The starting design is a 122-residue nanobody that sits against a helix and a neighbouring strand of its target, a bacterial DUF2188 domain-containing protein. All structures and binding effects here are computed, not measured, and may be mistaken.

Target sequence: MANYHVTQKKGQDGWNVQKEGGKKASAVASTQKQAEQLAKQFSSNNGGGEVRIHRPNGGPIRDSDTVKPGNDPKSIKDTKY

Starting nanobody: QVQLQESGGGLVQPGGSLRLSCSASGSISSFDYLGWYRQALGKQRELVANIDSDGGTAYIDSVKGRFTISRDNAKNMVYLQMNSLKPEDTAVYFCNAERQLSKTRYTIENYWGQGTQVTVSS

Computed backbone of the complex, before any changes:
């Protein structure tokens, strides 16, 4: 179970993708939309869970999306050509 | 069906720069996300950076401020400018194109390149 938060620190333009319980952001995106996509990808690749979206500027959680586990982590052996 | 081919990898000293290129055999404008991933020896492949169709970018924390992803839809190219390279950046770098088929279920269609080796050593 891997829950991620999509946050924007007060006074910052960027959006953080942070694993729940983690000390550092896993990624930083220029938009909320892109941070959400990455949070869903990270959650899917780590057993699925909730992607919890916060209001801007250090605000509280406003939404939560359930992400199912992925069985296909992005690997060099993927042959989708 | 799209084929991706990376180029620009090589051996570089710490603090150096490299520019990776990814050539697509078809239009990249239809993909929701284009990105660069890397895989170091003995590790799982990890995201480095991606860029969406609106130009929004994301970077993992360890490369933020040093790497820049960009795209050229007219040339069907994706680039990764890598500055201030460190030994921990040593990896095979892969280009990726993703089309999302369902937002609710996170169902995606992925295309991958063959990879290009980047080695940062003193």

Numbering runs sequentially along each chain. The binder's CDR2 follows the target's strand and adjoining loop, pairing backbones with V28 and S30, and hydrogen-bonds to Q34 on the target's helix. Binder Y33, Y37 and L47 meet that helix at Q37, Q41 and L38/F42, respectively. Near the target's C-terminus, K74 is held by binder N96, E98 and N110, among others.

Each variant is compared with the baseline, the best design so far. All replacements are in the binder.

## Variant 1

Problem: What do T104->R and Y106->N do together in CDR3?

Solution: The variant is predicted to bind better and becomes the baseline. Position 104 has no steady target contact with either residue. Y106 packs against target Q41, whereas the smaller N106 makes no lasting contact. The contacts do not explain the gain, and neither replacement can be credited alone.

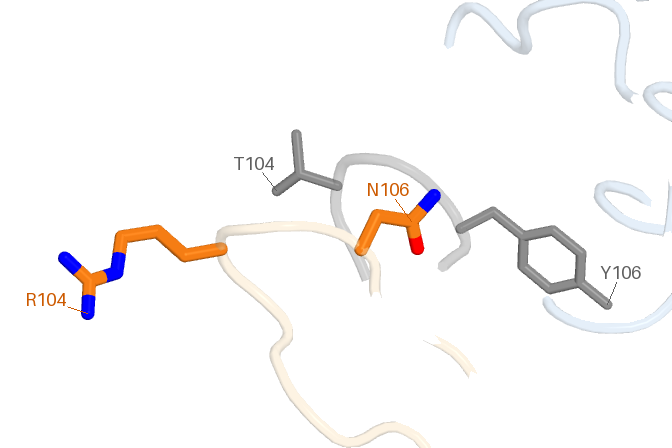
Y106->N and T104->R, with the old binder laid onto the new pose, old side chains gray and new ones orange; target residues, blue in close-ups, are too distant to be drawn. Each close-up shows one of several predicted models, with close polar atoms joined by dashes; a bond that most other predictions lack is treated as absent in the text.

## Variant 2

Problem: How does I51->V in CDR2 fare alongside N110->G in CDR3?

Solution: The calculation disfavors the pair, so the baseline stays. Either residue at 51 only grazes target Q34. N110 rests against target K74, but glycine, lacking a side chain, merely brushes target T79. Binder N96 also loses its hydrogen bond to K74. Reduced support for that lysine may be the cost.

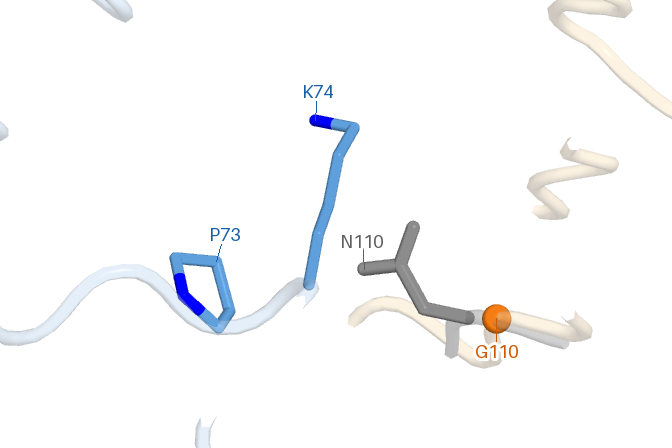
N110->G, with target P73 and K74.

## Variant 3

Problem: Does Y59->F in CDR2 make a difference?

Solution: Predicted binding is about the same, and Y59 is kept. Both residues hydrogen-bond to target V28 backbone to backbone, which does not require the tyrosine hydroxyl.

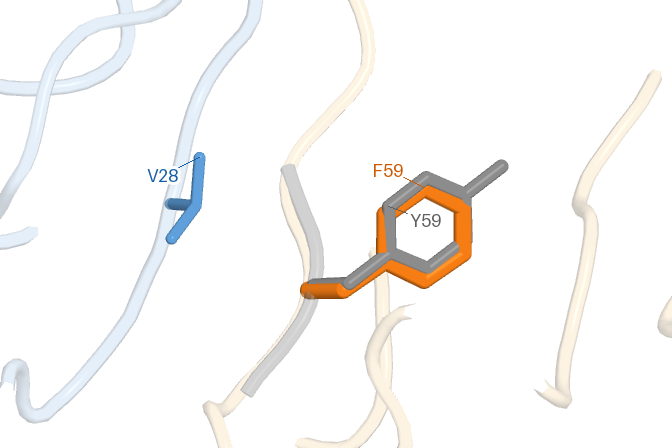
Y59->F, with target V28.

## Variant 4

Problem: What follows from E98->M and N106->Y in CDR3?

Solution: This variant is predicted to bind far worse and is dropped. No reliable pose emerges. In the baseline, E98 forms a salt bridge with target K74, which uncharged methionine cannot do. Y106 simply restores the starting residue, so suspicion falls on position 98, though this pair does not isolate it.

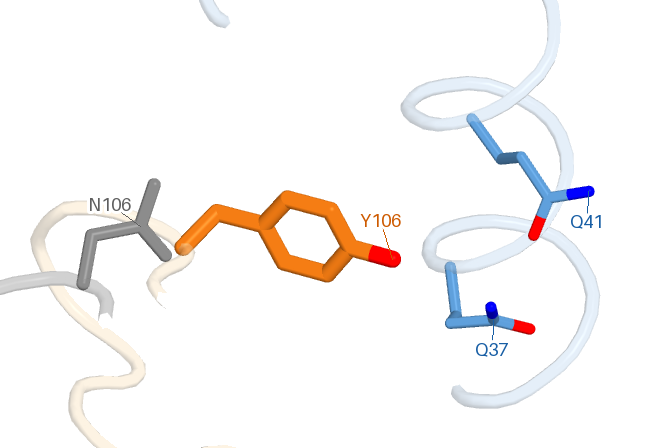
N106->Y, laid onto the earlier design's pose, with target Q37 and Q41.

## Variant 5

Problem: What is the effect of N106->L in CDR3?

Solution: Leucine is disfavored by the calculation, and N106 stays. Neither residue touches the target steadily, but the backbone of binder T57 loses its hydrogen bond to target Q34. The effect seems indirect, and the contacts do not show how it reaches CDR2.

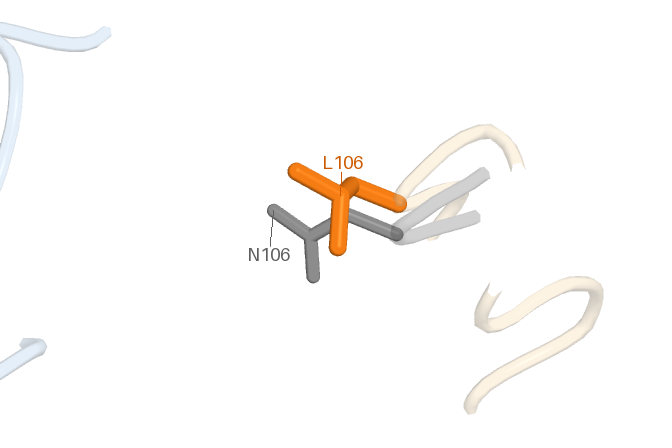
N106->L, with no target residue close enough to be drawn.

## Variant 6

Problem: How do Y33->D in CDR1 and Y59->L in CDR2 fare together?

Solution: The calculation strongly disfavors them, and neither is kept. The binder can no longer be placed with confidence. Y33 normally packs against target Q37, and a short, charged aspartate is a poor substitute for its broad ring. Leucine could in principle keep the backbone bond from 59 to target V28, but the two effects cannot be separated.

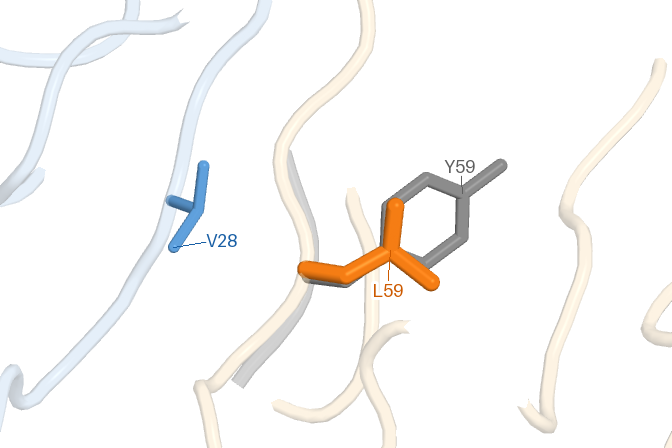
Y59->L, with target V28.

## Variant 7

Problem: What happens with D52->L in CDR2?

Solution: Predicted binding is far worse, so the baseline stands. D52 only lightly touches target T31 and Q34, yet leucine leaves the complex without a dependable pose. A bulkier, branched hydrophobic group may not fit beside these polar residues.

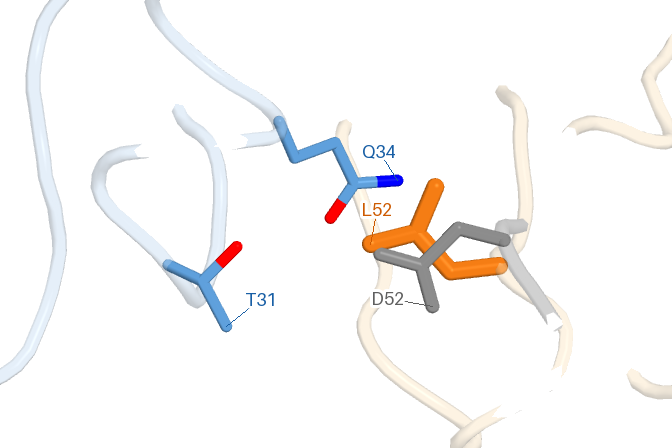
D52->L, with target T31 and Q34.

## Variant 8

Problem: What does I51->V in CDR2 do alone?

Solution: The calculation finds little difference, and I51 stays. Both residues graze target Q34. Binder N96 again loses its hydrogen bond to target K74, here without evident cost. This points to N110->G, rather than that lost bond, as the likely problem in variant 2.

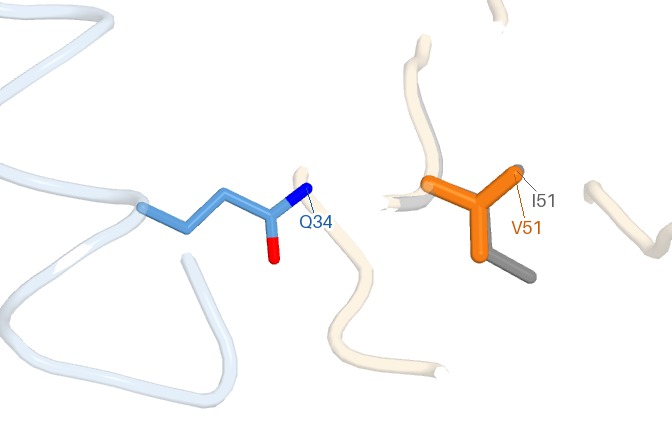
I51->V, with target Q34.

## Variant 9

Problem: How does D52->A in CDR2 compare?

Solution: Alanine is favored by the calculation and enters the baseline. It keeps the light touch on target Q34 and loses that on T31, while binder A58 stops packing against target L38. No new contact explains the gain. Taken with the leucine result, it suggests a tight site that suits a small residue and has no need for charge.

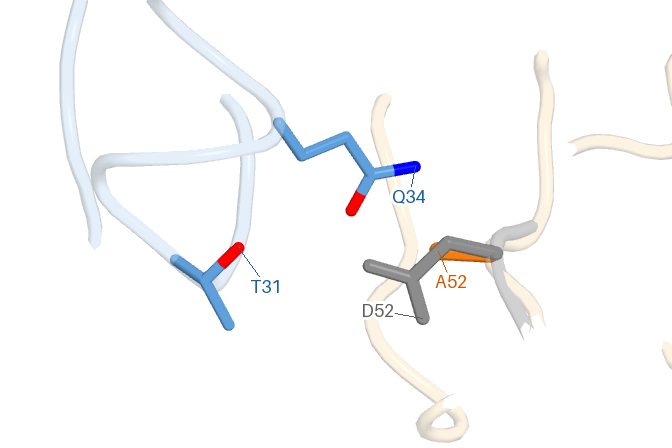
D52->A, with target T31 and Q34.

## Variant 10

Problem: What comes of R105->G in CDR3?

Solution: The variant is predicted to bind better, and G105 is carried forward. Neither residue has a steady target contact. Glycine may let the loop bend more easily, or losing a positive charge may help near a lysine-rich target, but the contacts establish neither.

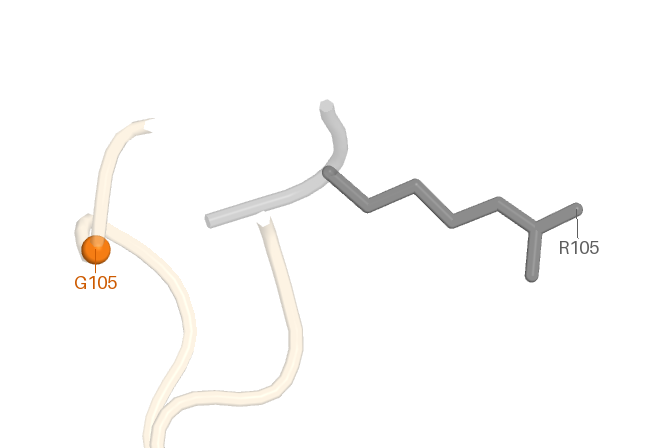
R105->G, with the old binder laid onto the new pose and no target residue close enough to be drawn.

## Variant 11

Problem: Does T107->R in CDR3 change the prediction?

Solution: Computed binding is essentially unchanged, and T107 remains. Neither side chain engages the target steadily. An added positive charge is tolerated here, which argues against overall charge as a simple explanation for variant 10.

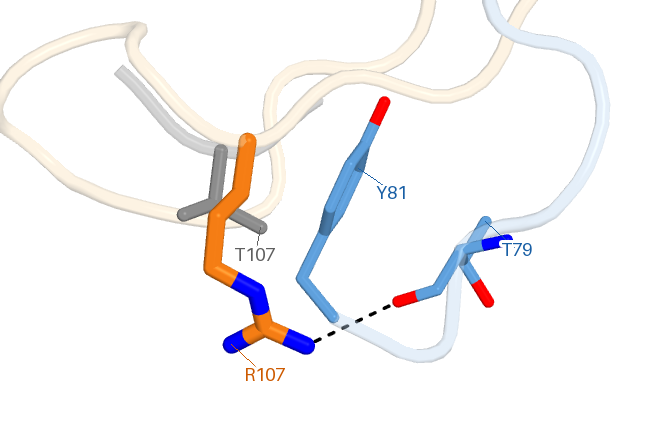
T107->R, with target T79 and Y81.

## Variant 12

Problem: What if Y59->F in CDR2 is combined with E98->M in CDR3?

Solution: The combination is predicted to bind far worse and is set aside. It yields no trustworthy pose. Since Y59->F alone was neutral, the likelier cause is removing the salt bridge between binder E98 and target K74.

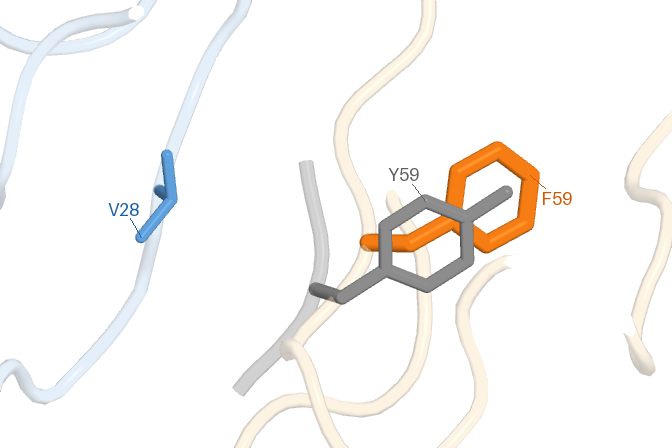
Y59->F, with target V28.

## Variant 13

Problem: How does E98->M in CDR3 fare by itself?

Solution: It is strongly disfavored by the calculation, so E98 stays. Once more the pose is uncertain. Methionine offers similar reach but no negative charge to pair with target K74. This replacement alone is enough to account for variants 4 and 12.

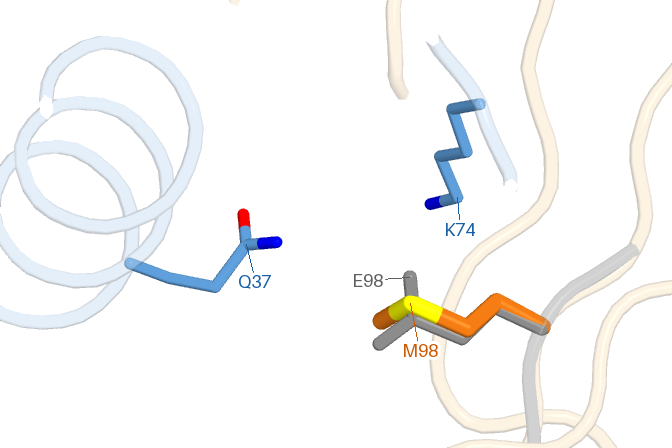
E98->M, laid onto the earlier design's pose, with target Q37 and K74.

## Variant 14

Problem: What do Y33->L in CDR1 and I51->L in CDR2 produce?

Solution: Predicted binding is much worse, and the baseline holds. Like Y33, L33 packs against target Q37, and it also reaches L38 and Q41. Position 51 still only grazes target Q34.

The pose shifts, however. Binder Y37, N50 and A52 gain packing on the helix, while A58 loses its packing on target Q34, and Y59 and K64 let go of target V28. Extra helix contact apparently cannot make up for leaving the strand, though neither replacement is isolated as the cause.

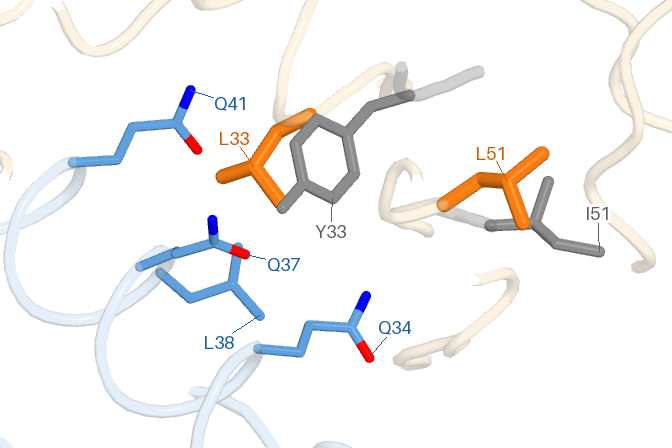
Y33->L and I51->L, with target Q34, Q37, L38 and Q41.

## Variant 15

Problem: What about Y33->L in CDR1 with G56->L in CDR2?

Solution: The calculation heavily disfavors this pair, and it is discarded. No convincing placement is found. The ring that lies against target Q37 is gone, and a bulky side chain is added where the G56 backbone hydrogen-bonds to target Q34. Either could disturb the fit.

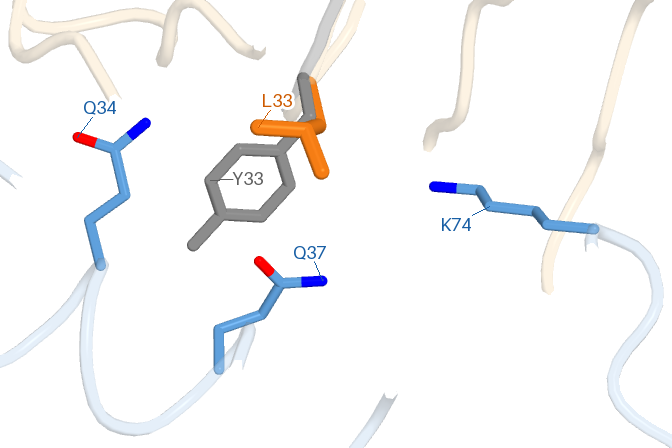
Y33->L, laid onto the earlier design's pose, with target Q34, Q37 and K74.

## Variant 16

Problem: How do F31->Y in CDR1 and Y59->F in CDR2 compare with the baseline?

Solution: The variant is predicted to bind about as well, and neither replacement is adopted. Position 31 makes no steady target contact with either ring, and F59 preserves the backbone bond to target V28. Neither hydroxyl appears to matter much.

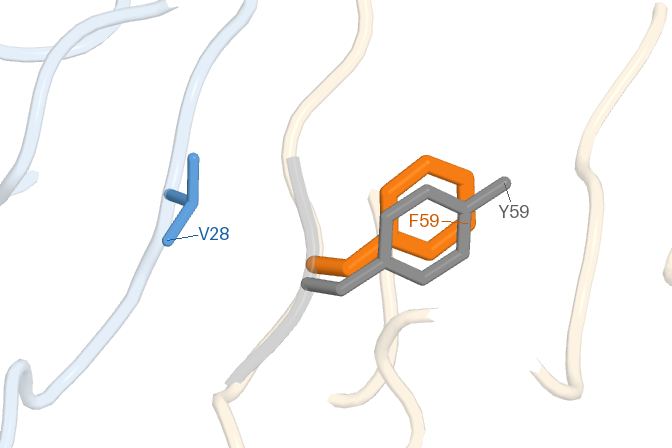
Y59->F, with target V28.

## Variant 17

Problem: What results from G56->A in CDR2 and N96->L in CDR3?

Solution: The pair is predicted to bind far worse and is not kept. A56 only brushes target Q34, losing glycine's backbone hydrogen bond. Where N96 grazes target K74, L96 packs against target Q41.

The pose moves, and binder Y37, N50 and E98 gain helix contacts, but T57 and Y59 lose their backbone bonds to target S30 and V28. As in variant 14, leaving the strand seems costly. Even a methyl group may crowd position 56, although L96 could equally drive the shift.

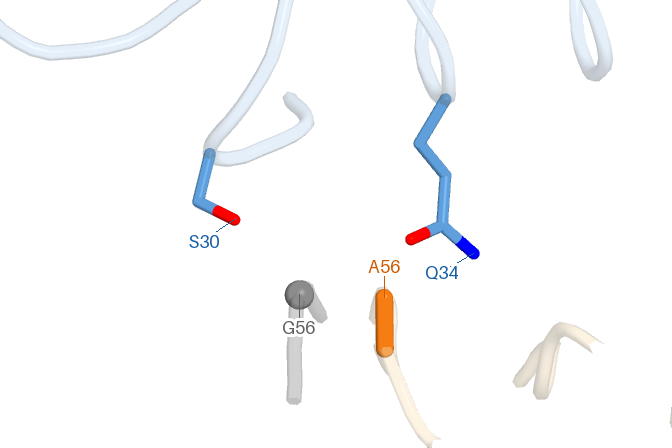
G56->A, with target S30 and Q34.

## Variant 18

Problem: What is the effect of Q100->I and I108->T in CDR3?

Solution: The calculation favors this variant, which becomes the baseline. Q100 has no steady contact, whereas I100 packs against target Q37. The light touch at 108 moves from target P73 to Q37 and I76. Binder Y33 adds packing on target Q34, and the backbones of R104 and G105 now hydrogen-bond to target K40 and Q37, respectively. CDR3 appears to settle against the helix, perhaps through isoleucine covering the glutamine's nonpolar stem, but the credit belongs to the pair.

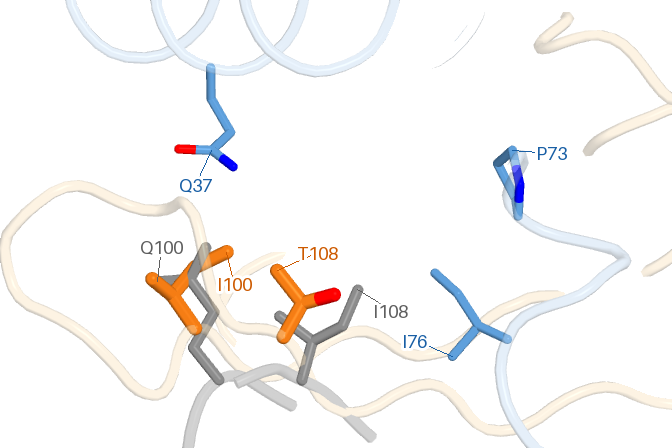
I108->T and Q100->I, with target Q37, P73 and I76.

## What the target wants

The best design overall is variant 18, carrying D52->A, Q100->I, T104->R, R105->G, Y106->N and I108->T. It is predicted to bind far better than the start, with a confidently modelled interface.

Final nanobody: QVQLQESGGGLVQPGGSLRLSCSASGSISSFDYLGWYRQALGKQRELVANIASDGGTAYIDSVKGRFTISRDNAKNMVYLQMNSLKPEDTAVYFCNAERILSKRGNTTENYWGQGTQVTVSS

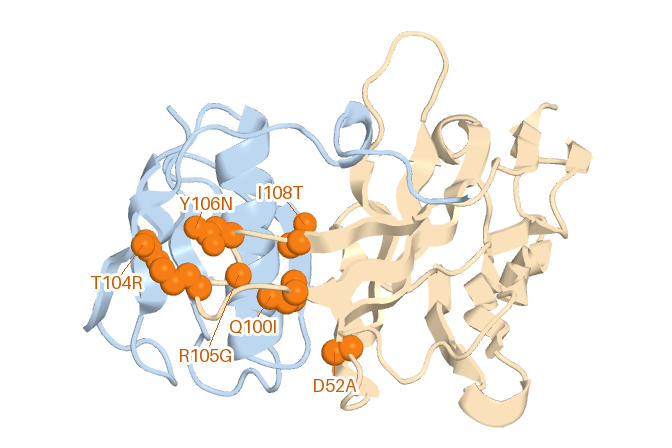
The final complex, with the target pale blue, the binder pale orange and side chains that differ from the start as orange spheres.

The predictions favor a binder that holds the strand and helix together. Along the strand and its flanking loops, binder T57 and Y59 pair backbones with target S30 and V28, K64 packs against V28, and D61 forms a salt bridge with target K24. Either tyrosine or phenylalanine serves at 59. Around target Q34, the favored arrangement is a hydrogen-bonding N50 with small residues at 52, 56 and 58.

Further along the helix, binder Y33 and I100 supply aromatic and aliphatic packing against target Q37, L47 covers the hydrophobic target L38 and F42, and Y37 hydrogen-bonds to target Q41. The CDR3 backbone at 104 and 105 adds hydrogen bonds, with glycine favored over arginine at 105 and asparagine over leucine at 106. Glutamate is strongly favored over methionine at 98, although its salt bridge to target K74 is not among the final model's contacts.

The predictions argue against bulk at 52 and against gaining helix contact at the expense of strand pairing. They also suggest keeping Y33, G56 and N110, although these were replaced only in combination with other changes.